# Mutations in a minibinder against plant autophagy-related protein 8B

The binder covered a surface of autophagy-related protein 8B (from Embryophyta) formed by helices, strands and adjoining loops, where hydrophobic side chains lay among lysines and arginines. All structures and binding effects described here were computed, and none was measured.

Target sequence: MAKSSFKLDHTLERRQAEANRIREKYSDRIPVIVEKAERSDIPDIDKKKYLVPADLTVGQFVYVVRKRIKLSPEKAIFIFVKNTLPPTAALMSAIYEENKDEDGFLYMTYSGENTFGLL

Starting binder, 70 residues: SDEEIERMALRIIAVNDFRWIVPYGDVESRRRAVEEIKRILRDDPDLDPEARKELEEILADLERLLREAQ

The predicted pose of the binder on its target:
């Protein structure tokens, strides 16, 4: 069972209130929760909660996560939404509208392996 | 370019926590954010123009909220 630790630490009501209020203040930004896949050996991320420009691409956001975890340039990173790799050229706003959680956050999981459920 | 992508990433990282403090910070955390933002704006000669604009917007919001709390 792939449960978000952010969801385990916070009630739905609080998560909804938080996402709603941040979207009201910053309507051109996307609230994102970024978490490491449970079985990946890639470095942990110290901050899970992000507010990103709506016109940022997925590929640009992957680069933000690489910088945050200080991943060596030769190492791969994959960022998943609902266990699927989104297109790197897609806008974060488009991913958000299609994939936002009932609480109003977009949940993304990163891994060093493109083996979510494979090999 | 690679430098532009890195500047974009560092800008997003740098302002991220300040934006969350605007609606959710207490008085003390908002005051500390104001001090830190003012220091960055004053002391960083290489600050990206977009980062400067974002920090100025955040600063204005924080100062307004602190005045309203008086």
């Amino acid at each position: 069972m792939a449960k978000s630790s952010f969801k385990l630490d916070h009630t739905l009501e609080r998560r909804q209130a938080e996402a709603n209020r941040i979207r009201e203040k910053y309507s051109d930004r996307i609230p994102v929760i970024v978490e490491k896949a449970e079985r990946s050996d890639i470095p942990d991320i110290d901050k899970k909660k992000y507010l990103v420009p709506a016109d940022l691409t997925v590929g640009q956001f992957v680069y933000v996560v690489r910088k945050r975890i200080k991943l060596s340039p030769e190492k791969a990173i994959f960022i998943f939404v609902k266990n699927t790799l989104p297109p790197t050229a897609a806008l974060m706003s488009a991913i958000y509208e299609e994939n936002k959680d009932e609480d109003g956050f977009l949940y993304m999981t990163y891994s060093g392996e493109n083996t979510f459920g494979l090999l | 370019s690679d430098e532009e992508i890195e500047r974009m990433a560092l800008r997003i990282i740098a302002v991220n926590d300040f934006r969350w403090i605007v609606p959710y910070g207490d008085v003390e955390s908002r005051r500390r954010a104001v001090e830190e933002i003012k220091r960055i704006l004053r002391d960083d000669p290489d600050l990206d123009p977009e980062a400067r604009k974002e920090l100025e917007e955040i600063l204005a919001d924080l100062e307004r909220l602190l005045r309203e709390a008086q």

The binder met this surface mainly through helix 1, with further contacts from helices 2 and 3. Each variant was built on, and compared with, the best design so far (the incumbent). Mutations always refer to the binder.

## E6K and E54Q

Binder E6 (helix 1) formed a salt bridge with target K67, and E54 (helix 3) another with target R29. Predicted binding strength was far lower than for the starting design. K6 only grazed target Y63, Q54 only grazed R29, and binder M8 and I13 lost some packing. Placing a positive charge near K67 was a plausible cause.

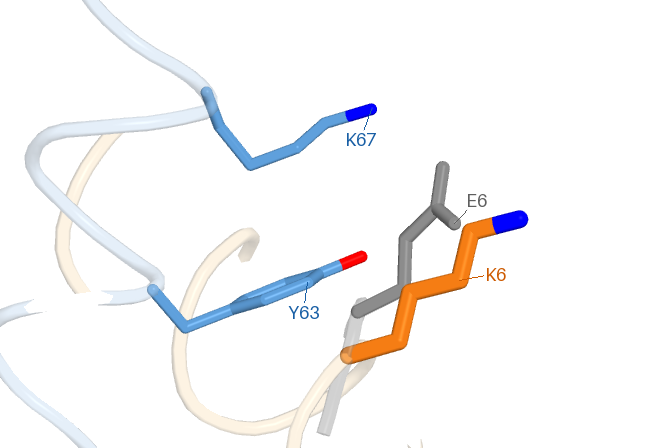
E6K with target Y63 and K67; in the close-ups, old side chains are gray, new ones orange and target residues blue. These views use one predicted model apiece and draw its polar contacts as dashes; the text goes by what most predictions agree on, which may be fewer bonds.

## D17S and R64K

D17 (helix 1) lay against target K47 in a salt bridge, while R64 (helix 3) sat near the like charge of target K25. The mutated sequence was predicted to bind much more loosely. S17 scarcely reached K47, and K64 made no lasting contact. Removing an acid from this basic neighborhood may have been costly.

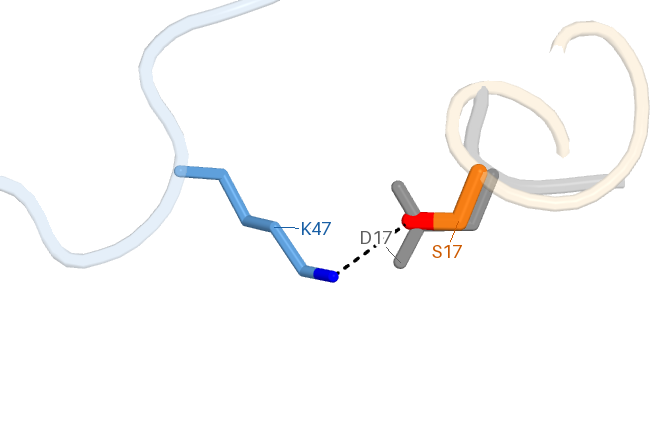
D17S with target K47.

## E6Q and D61W

E6 paired with target K67, and D61 (helix 3) with target K25. The computed change in binding was a large decrease. The binder could not be placed reliably, so no contacts could explain the result, although both mutations removed acids that had faced lysines.

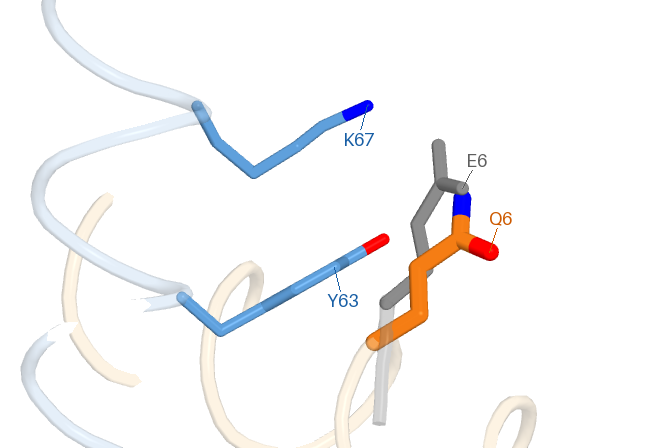
E6Q with target Y63 and K67.

## I5L and P23V

In helix 1, I5 rested on target Y63, while P23 lay on target R21 and I22 and hydrogen-bonded to R21 through its backbone. The modelled complex was tighter, and this variant became the incumbent. L5 added target Q60 and V23 added target K25, with the earlier contacts preserved. Broader packing at either end of the helix could have accounted for the gain.

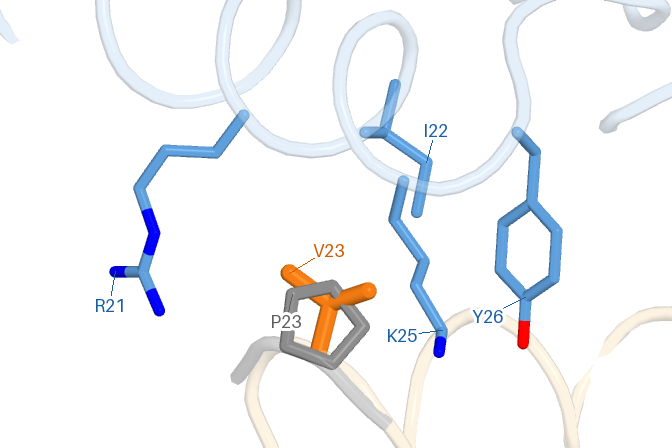
P23V with target R21, I22, K25 and Y26.

## R19I and D61V

R19 (helix 1) packed against target Y26, L51 and R29, despite sharing R29's charge; D61 bridged to target K25. The prediction was a major setback. I19 kept Y26 and L51 but lost R29, V61 had no stable partner, and binder D17 lost its packing on target K47. The lost salt bridge and packing apparently outweighed any relief of repulsion.

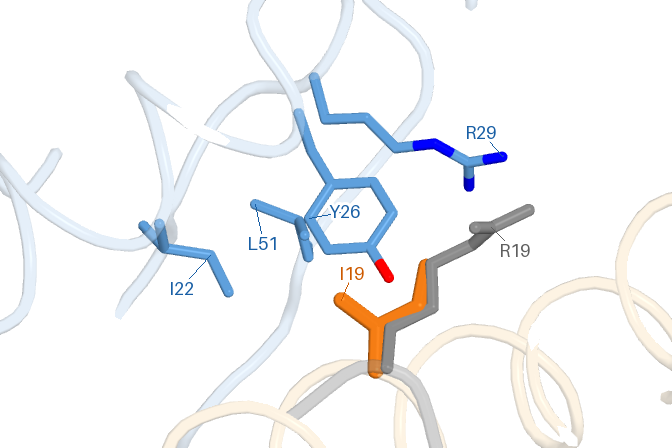
R19I with target I22, Y26, R29 and L51.

## I13E and D17W

I13 (helix 1) lay against target V64, K67 and R68, and D17 paired with target K47. Binding strength was expected to fall far below the incumbent's. E13 still touched V64 and formed a salt bridge with R68, whereas W17 touched K47 without pairing charges. A carboxylate beside hydrophobic V64, the missing acid at 17, or both may have been responsible.

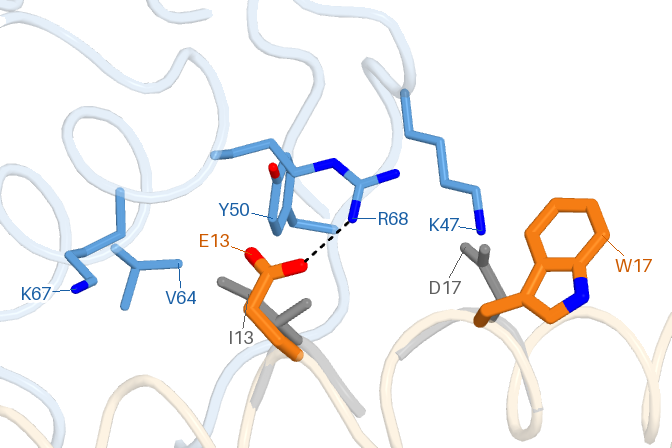
I13E and D17W with target K47, Y50, V64, K67 and R68.

## I21T and Y24F

In helix 1, I21 had no stable target contact, while Y24 packed on target E18 and R21 and hydrogen-bonded to the backbone of target A17 and E18. The new sequence bound more tightly in the model and replaced the incumbent. F24 gave up the hydrogen bonding but reached target I22, binder V23 gained target Y26, and T21 remained off the interface. The ring's packing seemed to matter more than its hydroxyl, though T21 may have contributed indirectly.

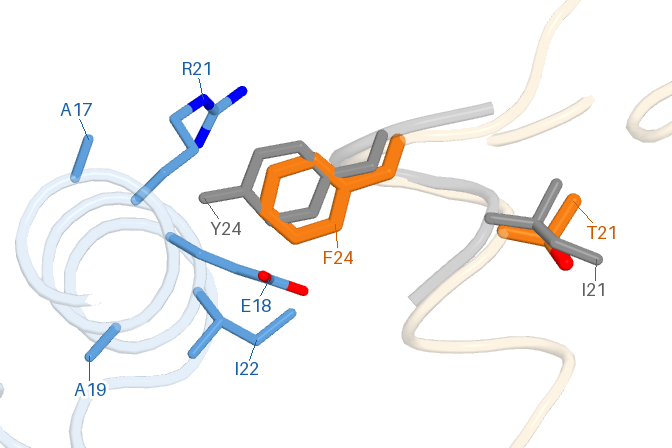
Y24F and I21T with target A17, E18, A19, R21 and I22.

## V27I and P45K

Neither V27 (helix 2) nor P45 (a loop) contacted the target consistently. The calculation showed essentially no change in binding, and the incumbent was retained. I27 and K45 also stayed clear of the target, which probably explained the tolerance.

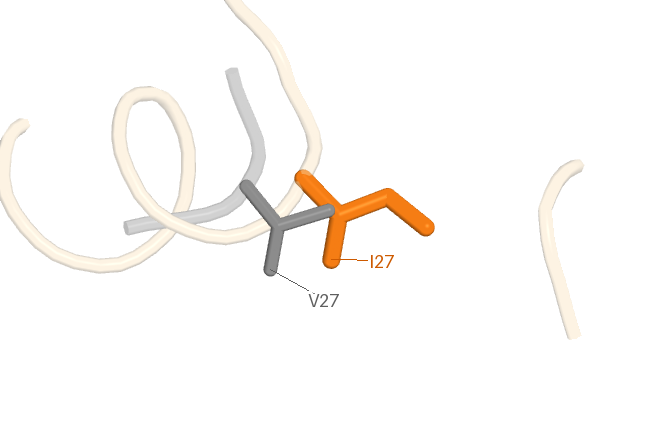
V27I, with no target residue near enough to draw.

## I12M and E54W

I12 (helix 1) sat among target P53, L56 and V64, and E54 paired with target R29. The predicted complex was much looser. M12 kept P53 and L56 and reached target V52 and F61, but lost V64; W54 only brushed R29. Methionine may have fitted this hydrophobic site less well than branched isoleucine, or the bulky tryptophan may have been at fault.

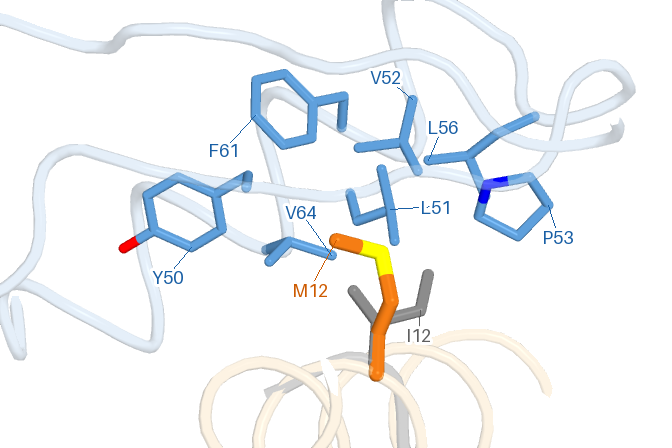
I12M with target Y50, L51, V52, P53, L56, F61 and V64.

## R11K and I13W

R11 (helix 1) had no regular partner, whereas I13 lay against target V64, K67 and R68. The computed result was a setback. K11 stayed out of contact, and W13 exchanged K67 for target Y50, which binder W20 no longer packed against. The larger ring may have disturbed the neighboring fit.

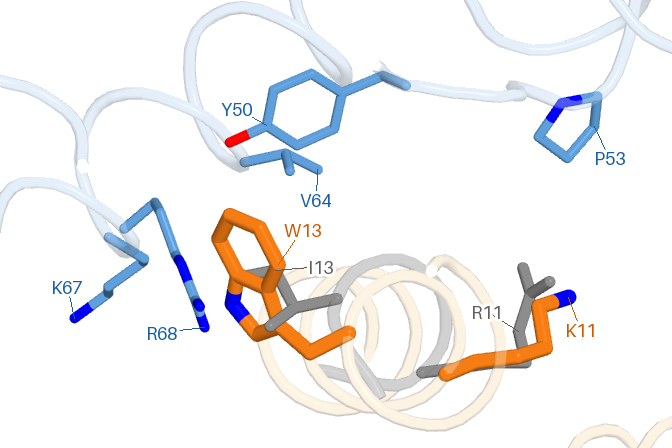
I13W and R11K with target Y50, P53, V64, K67 and R68.

## L5I and E54S

L5 spanned target Q60 and Y63, and E54 bridged to target R29. Modelled binding strength was lower than the incumbent's. I5 reached only Y63, S54 lost contact with the target, and binder W20 lost target Y50. The missing Q60 contact suggested that branching close to the backbone suited position 5 poorly, although S54 could have shared the cost.

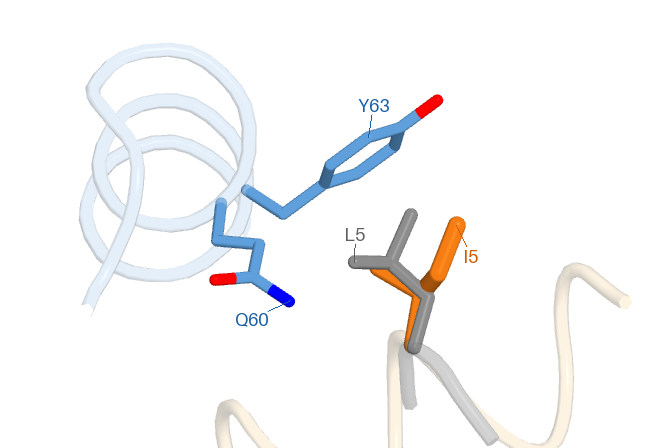
L5I with target Q60 and Y63.

## L5M and E6I

L5 touched target Q60 and Y63, next to the salt bridge between binder E6 and target K67. This sequence was predicted to bind about as tightly as the incumbent, which was kept. M5 preserved leucine's contacts, and I6 packed against Y63 and K67. Nonpolar contact may have compensated for the salt bridge, which appeared dispensable here.

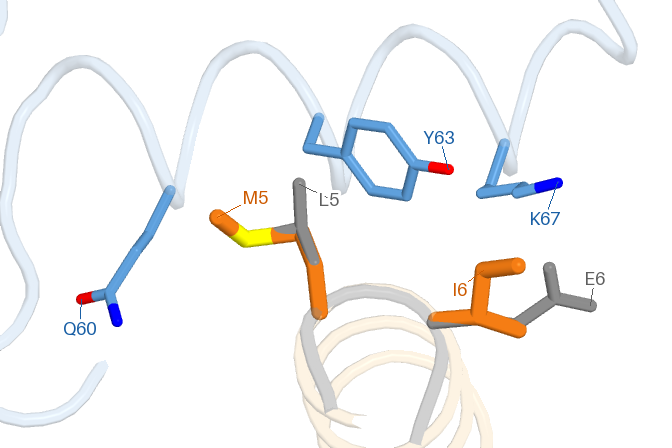
L5M and E6I with target Q60, Y63 and K67.

## M8Y and N16I

In helix 1, M8 covered target L56, Q60 and V64, while N16 touched target Y50 and hydrogen-bonded to the backbone of target K49 and L51. A large decrease in binding was computed. Y8 lost V64, and I16 kept only Y50. Isoleucine's side chain cannot hydrogen-bond to the target strand, a likely penalty alongside any misfit of the tyrosine.

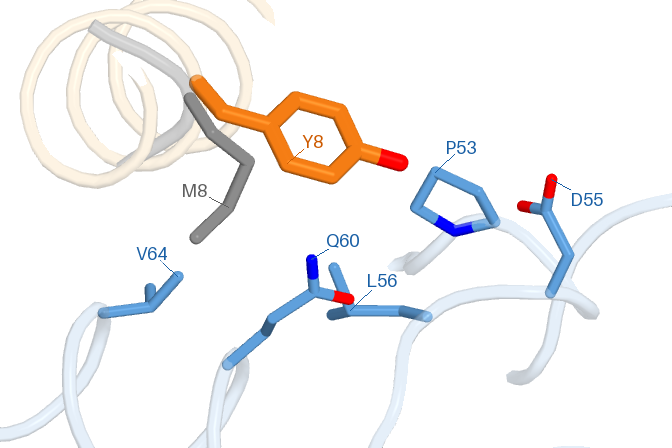
M8Y with target P53, D55, L56, Q60 and V64.

## N16E and V22A

N16 bonded to the backbone of target K49 and L51, and V22 (helix 1) skimmed target K25 and Y26. The complex was expected to be far looser. E16 touched target K47 and Y50 without the backbone bonds, A22 lost contact, and binder I13, R19 and W20 each shed some packing. Unlike asparagine's amide, a carboxylate cannot donate hydrogen bonds, which probably contributed.

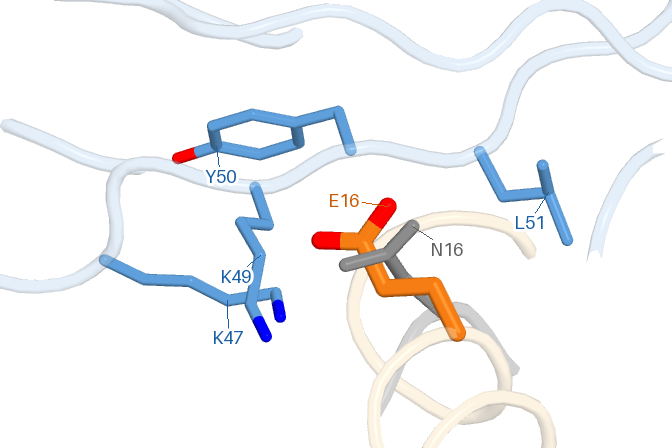
N16E with target K47, K49, Y50 and L51.

## D17E and E54Q

D17 and E54 formed salt bridges with target K47 and R29, respectively. The predicted effect was roughly neutral, leaving the incumbent in place. E17 still packed on K47 and Q54 grazed R29, but both bridges were gone. Neither therefore seemed essential, at least with an acid retained at 17, and E6K became the likelier cause of the first variant's predicted loss.

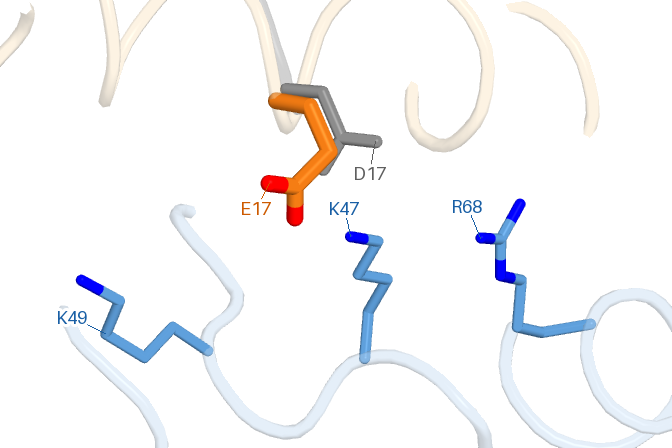
D17E with target K47, K49 and R68.

## N16H and R19M

N16 bonded to the backbone of target K49 and L51, while R19 lay across target Y26, R29 and L51. Predicted binding strength fell below the incumbent's. M19 kept that packing without the like charge. H16 bonded to L51 but not K49, and shifted from target Y50 toward L51, V52 and P53; binder M8 and I13 also lost some packing. Histidine seemed only a partial substitute for the amide.

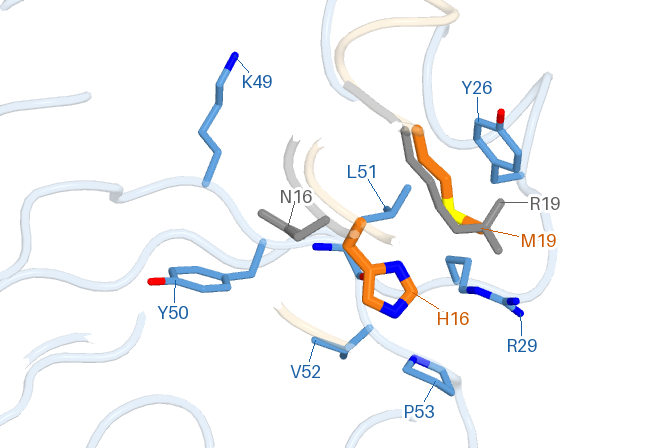
R19M and N16H with target Y26, R29, K49, Y50, L51, V52 and P53.

## V23M and F24M

V23 contacted target R21, I22, K25 and Y26, and F24 lay on target E18, R21 and I22. The modelled sequence bound much more loosely. M23 kept valine's partners and made a backbone hydrogen bond to R21, but M24 lost I22. Losing the flat ring was a plausible cause, as was the greater flexibility of both methionines.

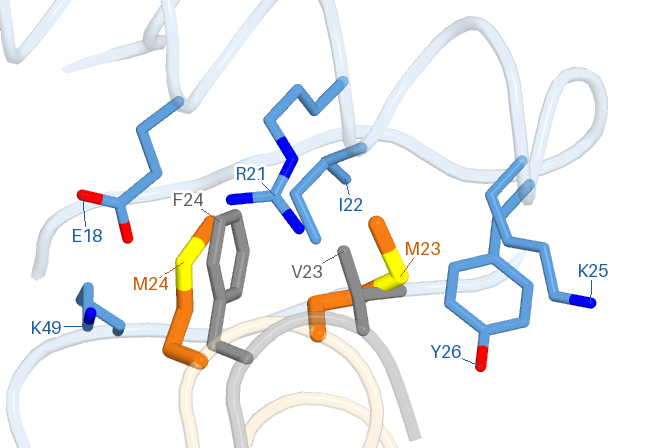
V23M and F24M with target E18, R21, I22, K25, Y26 and K49.

## R11E and E54K

R11 made no sustained target contact, and E54 paired with target R29. The calculation gave a decrease in binding. E11 remained away from the target, while K54 brought a positive charge close to R29, making repulsion the likeliest explanation.

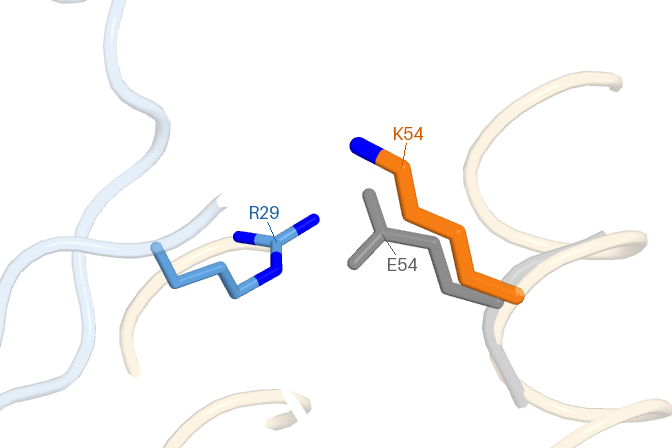
E54K with target R29.

## V15T and E54Q

V15 (helix 1) had no consistent partner, and E54 bridged to target R29. The predicted complex was tighter, and the variant became the incumbent. T15 stayed out of contact, Q54 only brushed R29, and binder D17 lost its salt bridge to target K47. These contacts did not explain the gain.

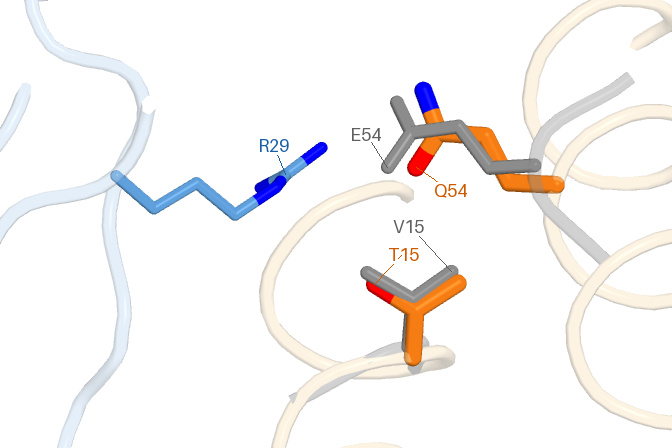
E54Q and V15T with target R29.

## The resulting design

This last variant was the best overall, carrying I5L, V15T, I21T, P23V, Y24F and E54Q. It was predicted to bind far better than the starting design, with a confidently modelled interface.

Final sequence: SDEELERMALRIIATNDFRWTVVFGDVESRRRAVEEIKRILRDDPDLDPEARKQLEEILADLERLLREAQ

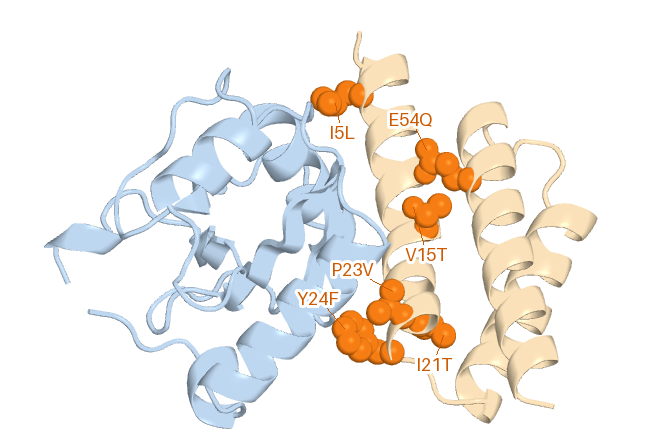
The final complex, with the target pale blue, the binder pale orange and side chains differing from the start as orange spheres.

## What the predictions favored

Because mutations came in pairs, preferences at single positions remained inferences. The predictions favored a helix presenting nonpolar side chains to target P53, L56, Q60, Y63 and V64: leucine or methionine at binder position 5, methionine at 8, alanine at 9 (never varied), and isoleucine at 12 and 13. Asparagine at 16, bonded to the backbone of target K49 and L51, fared better than every replacement tried.

Further along, binder R19 covered target Y26, R29 and L51, and W20, also never varied, lay among target E18, I22, K49, Y50, L51 and F105. Valine at 23 and phenylalanine at 24 were favored around target R21 and I22.

The predictions also favored an acid at 17, where the final aspartate touched target K47 and paired with R68, and aspartate at 61 opposite target K25. Acids at 6 and 54 were replaceable, by isoleucine and glutamine respectively. The changes to avoid were those that accompanied predicted losses: lysine facing target K67 or R29, large rings at binder 8 or 13, an acid at 13, and loss of the amide at 16 or the ring at 24.